The target is a bacterial C3H1-type domain-containing protein.

Target sequence: MDYKKYLIEGFCPVDKYHCLMPVEYESEESDGIVVGYHKKRMVCRHALAGSCENADKCKFFEDAPEKLDKDEKWYDQ

Starting antibody Fv, with heavy (HC) and light (LC) chains each numbered sequentially: VH: EVTLKESGPALVKPTQTLTLTCTFSGFSLSRIIVKVGWIRQPPGKALEWLANIKYDDKKFYNPSLKNRLTISKDTSKNQVVLTMTNMDPVDTATYYCARVVQGVVGVWGQGTMVTVSS VL: DIQMTQSPSSLSASVGDRVTITCLASEDINNFLAWYQQKPGKAPKLLIYAADNLESGVPSRFSGSGSGTDYTLTISSLQPEDFATYYCQQFFMSTITFGGGTKVEIK

This is the structural model for those sequences.
Amino acid sequence: MDYKKYLIEGFCPVDKYHCLMPVEYESEESDGIVVGYHKKRMVCRHALAGSCENADKCKFFEDAPEKLDKDEKWYDQ
Amino acid sequence: EVTLKESGPALVKPTQTLTLTCTFSGFSLSRIIVKVGWIRQPPGKALEWLANIKYDDKKFYNPSLKNRLTISKDTSKNQVVLTMTNMDPVDTATYYCARVVQGVVGVWGQGTMVTVSS
Amino acid sequence: DIQMTQSPSSLSASVGDRVTITCLASEDINNFLAWYQQKPGKAPKLLIYAADNLESGVPSRFSGSGSGTDYTLTISSLQPEDFATYYCQQFFMSTITFGGGTKVEIK
Repeated sequence: MDYKKYLIEGFCPVDKYHCLMPVEYESEESDGIVVGYHKKRMVCRHALAGSCENADKCKFFEDAPEKLDKDEKWYDQ
Repeated sequence: EVTLKESGPALVKPTQTLTLTCTFSGFSLSRIIVKVGWIRQPPGKALEWLANIKYDDKKFYNPSLKNRLTISKDTSKNQVVLTMTNMDPVDTATYYCARVVQGVVGVWGQGTMVTVSS
Repeated sequence: DIQMTQSPSSLSASVGDRVTITCLASEDINNFLAWYQQKPGKAPKLLIYAADNLESGVPSRFSGSGSGTDYTLTISSLQPEDFATYYCQQFFMSTITFGGGTKVEIK
């Protein structure tokens, strides 16, 4: 199981900025080989704090692609 | 191979409008994380970001220059166009077209020098 | 609007020296910071992504550190090819801001 972060651009009503926020993607494997990634959850600072009032309707999460290829440029290592 | 090439005038008179065209190849403006933008650098000075545009025509501008800048795209020609009004000698710079992915510039054009002088 | 204050504006150093460059953001940018290297007559090249992640092909003598508003680029043992100008960039906001640059010159 492998996790990657992907930046989505949007407006955050909590920060009141147009900004980039990380979305966590989880690996999809076939015979132990990663073949792609699927959208899992928001991992921005507000989501990690557990107190985001916009969580149910987060535009960053809604706009994030449902699936991504294994060779994307990820935010994290 | 991803490339971007700037074209436009090398010399502009004060008060005139500058129009620069970026022609790119090796990618398309079809992905949510990909932007094409413009960055300038006056001789011997720091980089200054000007504007970005996305596939869905969403646009972002340097707030200090927003009233002078317009960015647009022609997807059928793989082109992005920057217009900057009321040019002044302080706007003399190398202008770069840039491919922006995940917040950072991975590929730059060669740059085009624009001199603003009477 | 987020301002990036980079220091020093220039420095002179010898091959083998440890070089430290600082970038201060006007507010917390949550490690959304990149470092670029630019040699004369060339476009910049990305060195470090997200404060401390070296881009592929960048020598291990380069490192990034920091958090919040304070960020540092370190070259542990300066090499002849490292004489260049270095820029930081925030990408926390959709509106990009670069630091003023640090020129690293031969002593």

All structures and binding effects were predicted computationally, not measured.

## Candidate 1: LC S94A

For LC S94A, in CDR-L3, predicted binding was lower than for the starting design, which remained the current lead. The serine had hydrogen-bonded to target Glu9 and paired backbone to backbone with target His18. Alanine yielded no reliable pose, suggesting that the hydroxyl helped anchor the loop.

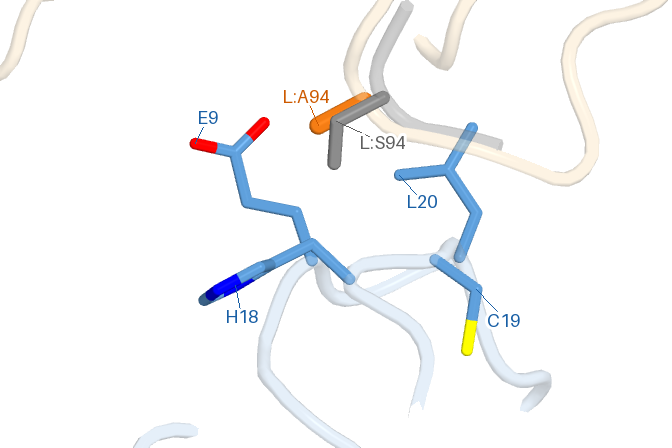
LC S94A is shown with the old side chain gray, the new one orange, and target Glu9, His18, Cys19 and Leu20 blue. Dashes in these pictures mark polar contacts in a single prediction; only those that persist from model to model count as bonds in the text.

## Candidate 2: LC N30Y

The LC N30Y mutation, in CDR-L1, boosted predicted affinity and was carried forward. Asparagine had only grazed target Tyr75, whereas tyrosine lay against Arg45 on a target helix and hydrogen-bonded to it. Its longer reach and flat ring probably suited the arginine side chain.

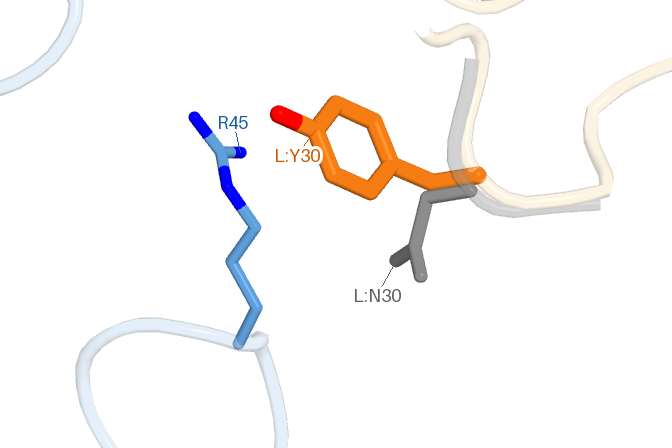
LC N30Y is shown beside target Arg45.

## Candidate 3: HC K54R, LC F32L

With HC K54R in CDR-H2 and LC F32L in CDR-L1 introduced, predicted affinity rose, and both were kept. Arginine preserved lysine's salt bridge to target Glu9. Leucine retained the packing against target Leu7 but touched Tyr75 instead of Leu20. This comparison alone could not apportion the gain.

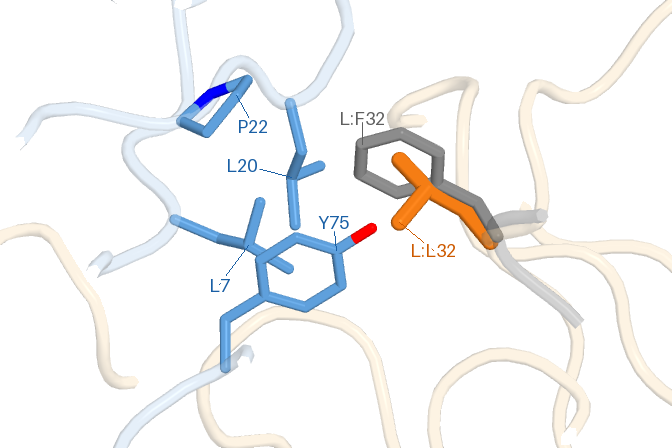
LC F32L is shown with target Leu7, Leu20, Pro22 and Tyr75.

## Candidate 4: HC Q102V

With HC Q102V in CDR-H3, the antibody was predicted to bind more loosely than the current lead. Glutamine had rested against target Tyr6 and Leu7 while hydrogen-bonding to the backbone of Leu7 and Lys73. Valine kept only the Leu7 packing, probably because it was shorter and lacked an amide. Glutamine stayed.

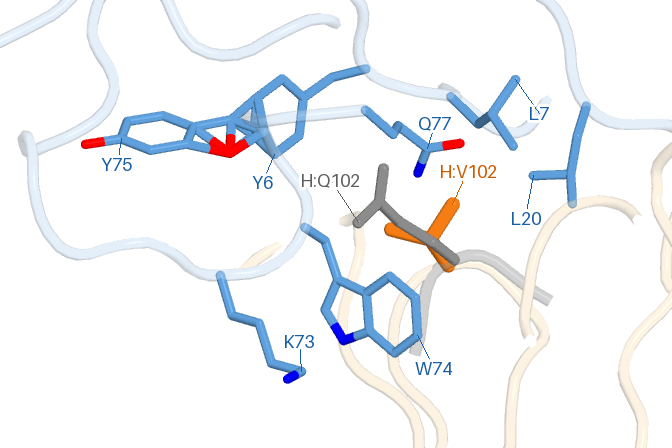
HC Q102V is shown near target Tyr6, Leu7 and Lys73.

## Candidate 5: LC A50Y

Following LC A50Y, in CDR-L2, the complex showed essentially unchanged predicted binding, and alanine was retained. Tyrosine extended the packing from target Tyr75 to neighbouring Trp74, and LC Leu32 picked up target Leu20. Covering more of this target loop brought no evident benefit.

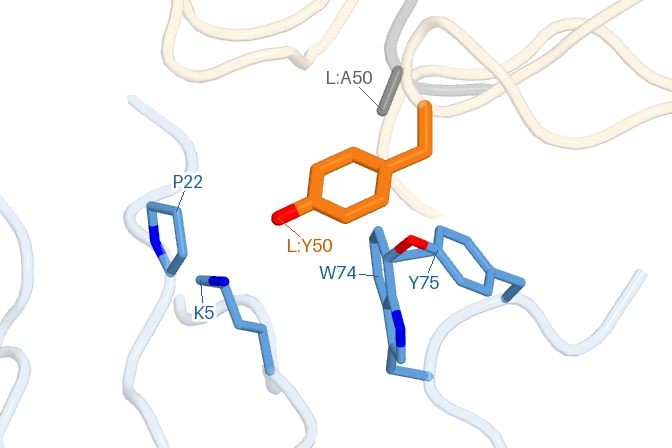
LC A50Y is shown near target Trp74 and Tyr75.

## Candidate 6: HC Q102D

For HC Q102D, predicted binding was far lower, so the current lead stood. The complex could not be modelled with confidence. Aspartate is shorter than glutamine and its charged side chain cannot donate hydrogen bonds, probably making it a poor partner for the target backbone at Leu7 and Lys73.

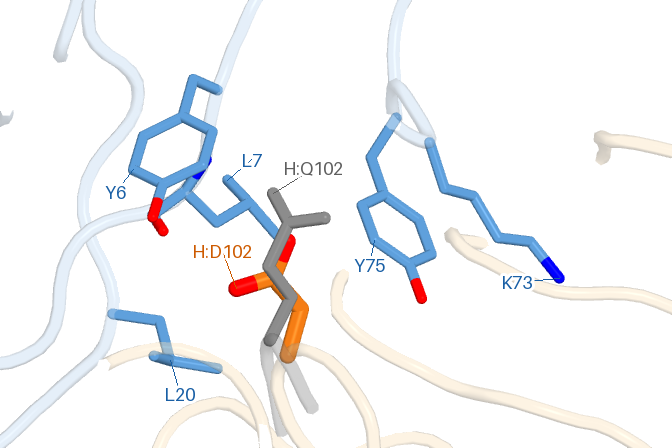
HC Q102D is shown near target Tyr6, Leu7 and Lys73.

## Candidate 7: HC I33T

The HC I33T mutation, in CDR-H1, raised predicted affinity and joined the current lead. Isoleucine had simply packed against Tyr6 on a target strand. Threonine, also branched at its beta carbon, preserved that fit and added a hydrogen bond to the same residue, the likely source of the gain.

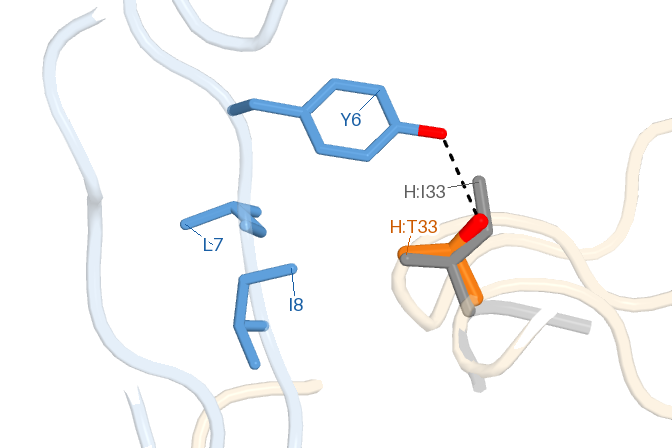
HC I33T is shown with target Tyr6, Leu7 and Ile8.

## Candidate 8: HC Q102V

With HC Q102V introduced alongside the established HC Thr33, predicted affinity fell sharply, and the mutation was dropped. Valine touched target Tyr6, Leu7 and Leu20 but lacked glutamine's bonds to the target backbone. Although LC Tyr30 gained a backbone hydrogen bond to target Tyr75, HC Lys35 and LC Ser94 lost packing against target Glu9, as did LC Phe91 against target Leu7. Hydrophobic contact apparently could not replace the amide.

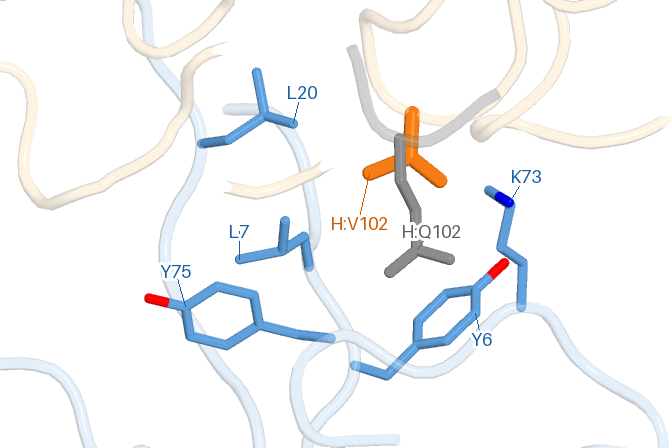
HC Q102V is shown near target Tyr6, Leu7, Leu20 and Lys73.

## Candidate 9: HC R54K, LC L32F

Carrying the reversions HC R54K and LC L32F, the antibody was predicted to bind more loosely, and neither was kept. Lysine still formed the salt bridge to target Glu9. Phenylalanine added target Leu20 to leucine's Leu7 and Tyr75 contacts, and HC Ile32 reached target Pro65. These contacts did not explain the decline.

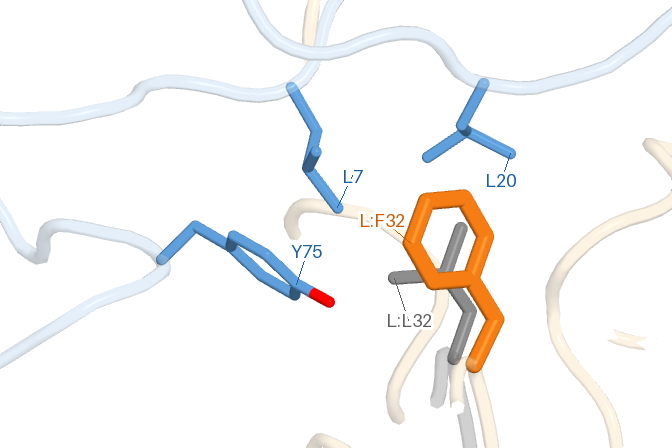
LC L32F is shown with target Leu7, Leu20 and Tyr75.

## Candidate 10: HC G103L

Following HC G103L, in CDR-H3, modelled binding was about the same, and glycine stayed. Leucine packed against target Leu20, which glycine had scarcely reached. However, target Glu9 lost its salt bridge with HC Arg54 and its packing with HC Lys35, while HC Gln102 left target Tyr6. The gain and losses may have cancelled.

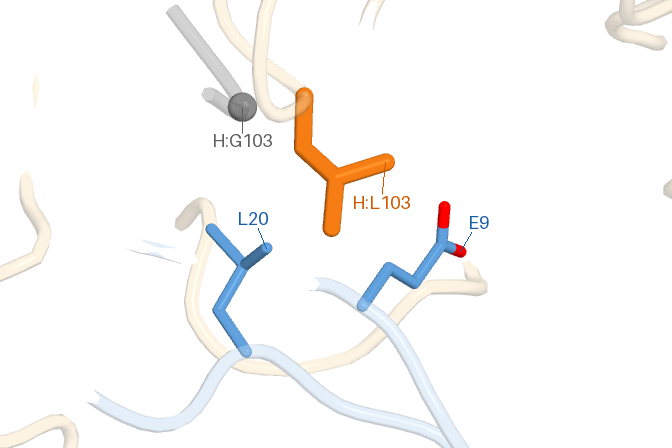
HC G103L is shown with target Glu9 and Leu20.

## Candidate 11: LC L32F

For LC L32F alone, predicted binding was lower, so leucine remained. Phenylalanine kept the contact with target Tyr75 but exchanged Leu7 for Leu20, and nearby LC Tyr30 lost its hydrogen bond to target Arg45. The smaller leucine seemed to fit better, which could also account for candidates 3 and 9 without any contribution from HC Arg54.

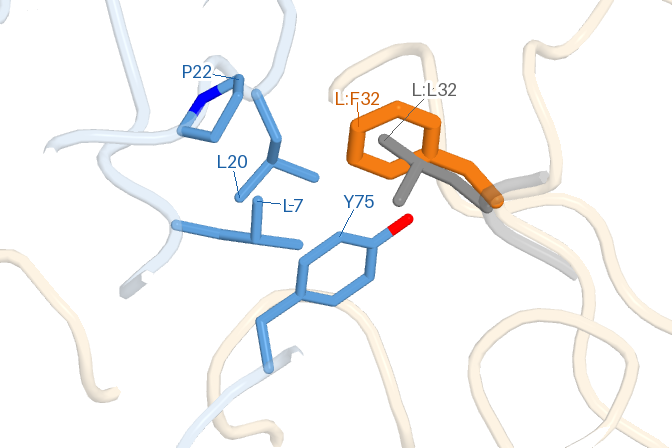
LC L32F is shown with target Leu7, Leu20, Pro22 and Tyr75.

## Candidate 12: LC Y30N, LC M93Y

The LC Y30N and LC M93Y mutations together severely compromised predicted affinity and were discarded. Asparagine merely brushed target Arg45, giving up tyrosine's packing and hydrogen bond. In CDR-L3, LC Tyr93 kept methionine's contact with target Tyr17 and added Cys19, while LC Phe92 gained target Met21 and Arg45. Meanwhile, LC Glu27 lost its hydrogen bond to target Tyr17, and HC packing against target Ile8 and Glu9 diminished. Candidate 2 suggested that removing LC Tyr30 contributed, but the effect of LC M93Y was unresolved.

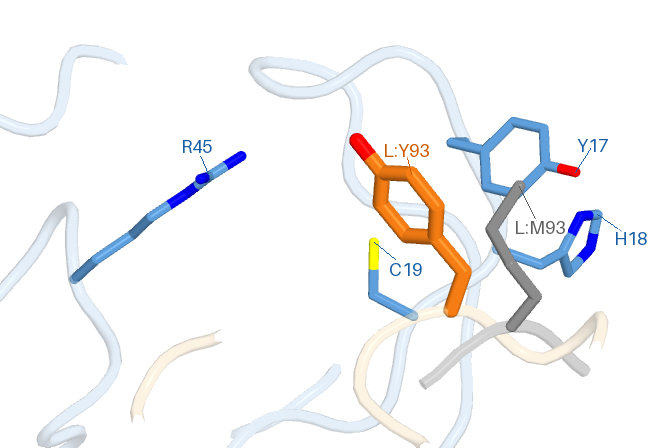
LC M93Y is shown with target Tyr17, His18, Cys19 and Arg45.

## Candidate 13: HC R54K, HC Q102L

With HC R54K and HC Q102L introduced, computed affinity fell steeply, and the current lead stood. Lysine maintained the bridge to target Glu9, but leucine replaced all of glutamine's contacts with packing against target Trp74. Other losses included the hydrogen bond from HC Thr33 to target Tyr6. The missing amide was a plausible cause, although the mutations were not separated.

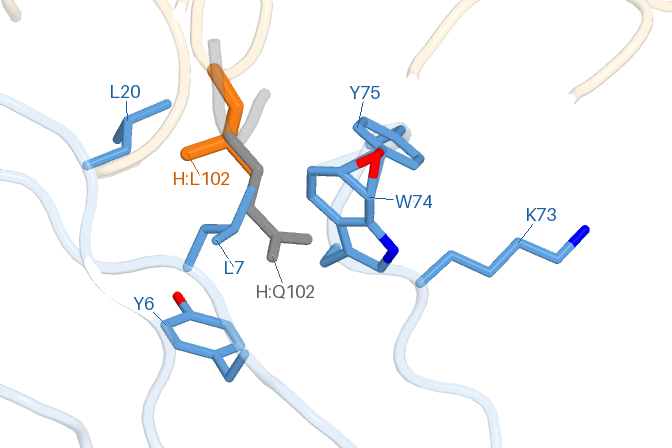
HC Q102L is shown near target Tyr6, Leu7, Lys73 and Trp74.

## Candidate 14: LC S94F

Bearing LC S94F, the antibody was predicted to bind far more loosely, and serine was retained. No dependable pose emerged. Phenylalanine, like alanine, removed the hydroxyl that bonded to target Glu9, and its bulk may also have crowded the backbone pairing with target His18.

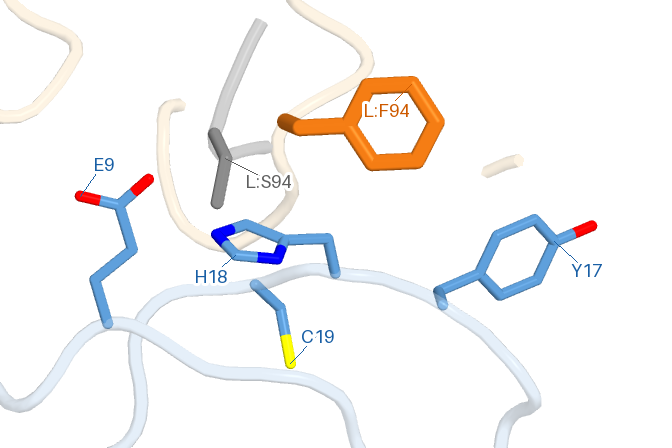
LC S94F is shown with target Glu9, Tyr17, His18 and Cys19.

## Candidate 15: HC I32N, LC S94K

Following HC I32N in CDR-H1 and LC S94K, the complex showed greatly impaired predicted binding, and neither advanced. Asparagine kept isoleucine's contact with target Ile8, lost Asp63 and bonded to the Glu9 backbone. Lysine preserved the backbone pairing with target His18 but, despite its complementary charge, lost serine's contacts with Glu9. This fitted a need for serine, though HC I32N could have contributed.

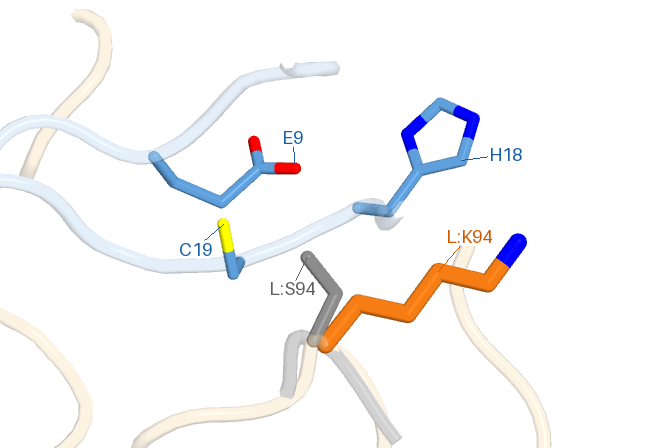
LC S94K is shown with target Glu9, His18 and Cys19.

## Candidate 16: HC V104I, LC F91Y

For HC V104I in CDR-H3 with LC F91Y in CDR-L3, predicted binding was higher, and both entered the current lead. Valine had made no consistent target contact, whereas the longer isoleucine reached target Tyr75. Tyrosine preserved phenylalanine's packing against target Leu7 and added a hydrogen bond to the Tyr75 backbone. Either or both may have helped secure that target loop.

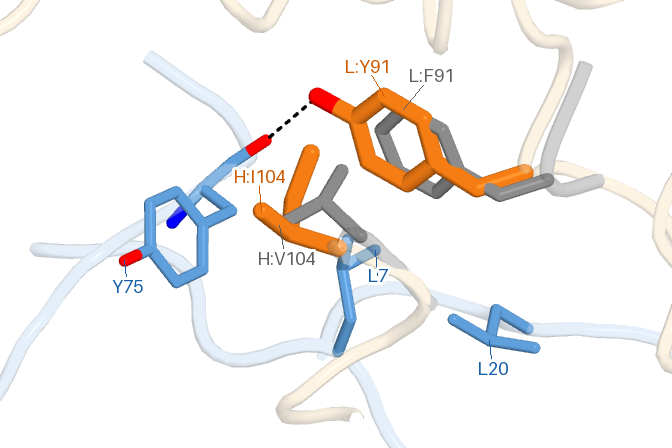
LC F91Y and HC V104I are shown with target Leu7, Leu20 and Tyr75.

## Candidate 17: HC Q102W, LC S94N

The HC Q102W and LC S94N mutations greatly reduced predicted affinity and were rejected. Both replaced residues that had hydrogen-bonded to the target backbone, and no trustworthy pose was obtained. The larger side chains may have been unable to reproduce that geometry, but their separate effects were unknown.

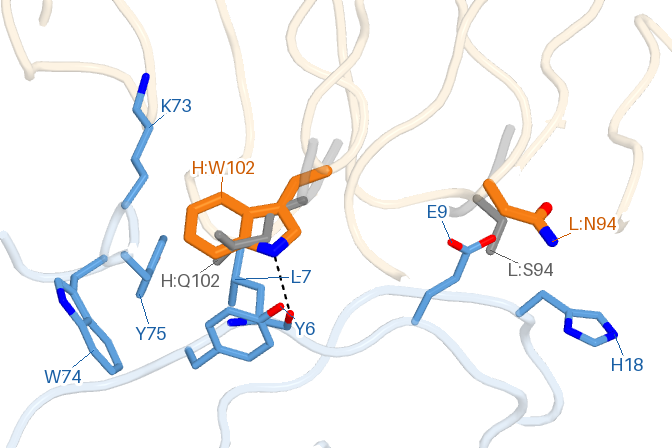
HC Q102W and LC S94N are shown near target Leu7, Glu9, His18 and Lys73.

## Candidate 18: HC R54K, HC I104P

With HC R54K and HC I104P introduced, predicted affinity fell, leaving the current lead in place. Lysine still paired with target Glu9 and proline still touched target Tyr75, while HC Ile32 shifted from target Ile8 to Pro65. The contacts offered no clear explanation, though proline may have constrained CDR-H3 unfavourably.

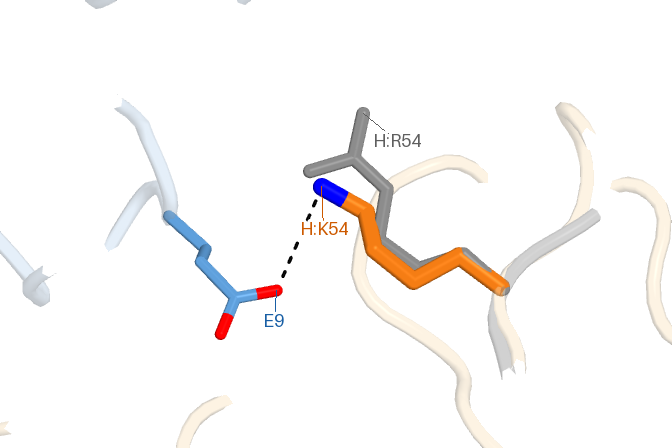
HC R54K is shown beside target Glu9.

## Final design and target preferences

Candidate 16 ranked best overall, with predicted binding far better than the starting design's. It carried HC I33T, K54R and V104I, together with LC N30Y, F32L and F91Y.

Final sequence: VH: EVTLKESGPALVKPTQTLTLTCTFSGFSLSRITVKVGWIRQPPGKALEWLANIRYDDKKFYNPSLKNRLTISKDTSKNQVVLTMTNMDPVDTATYYCARVVQGIVGVWGQGTMVTVSS VL: DIQMTQSPSSLSASVGDRVTITCLASEDIYNLLAWYQQKPGKAPKLLIYAADNLESGVPSRFSGSGSGTDYTLTISSLQPEDFATYYCQQYFMSTITFGGGTKVEIK

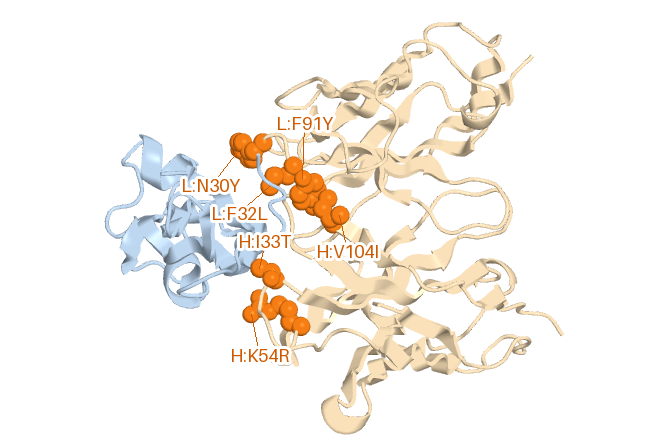
The final complex is shown with the target pale blue, the binder pale orange, and side chains that differ from the start as orange spheres.

The predictions favoured closely fitted polar anchors on the target's strands: the amide of HC Gln102 at the backbone of target Leu7, also reaching Lys73 in a loop, and the small hydroxyl-bearing LC Ser94 at target Glu9 and His18. HC Lys35 and Arg54 supplied positive charge to target Glu9, although arginine's advantage over lysine at HC position 54 was never isolated.

Around these anchors, they favoured side chains that combined packing with hydrogen bonding, namely LC Tyr30 at target Arg45 and HC Thr33 at target Tyr6. Leucine was preferred at LC position 32, beside target Leu7, and LC Tyr91 with HC Ile104 was favoured as a pair around target Tyr75.

Extra bulk at LC position 50 or HC position 103 brought no predicted gain. The predictions argued against asparagine at LC position 30, phenylalanine at LC position 32 and, above all, trading the hydrogen bonds of HC Gln102 or LC Ser94 for hydrophobic contact, size or charge.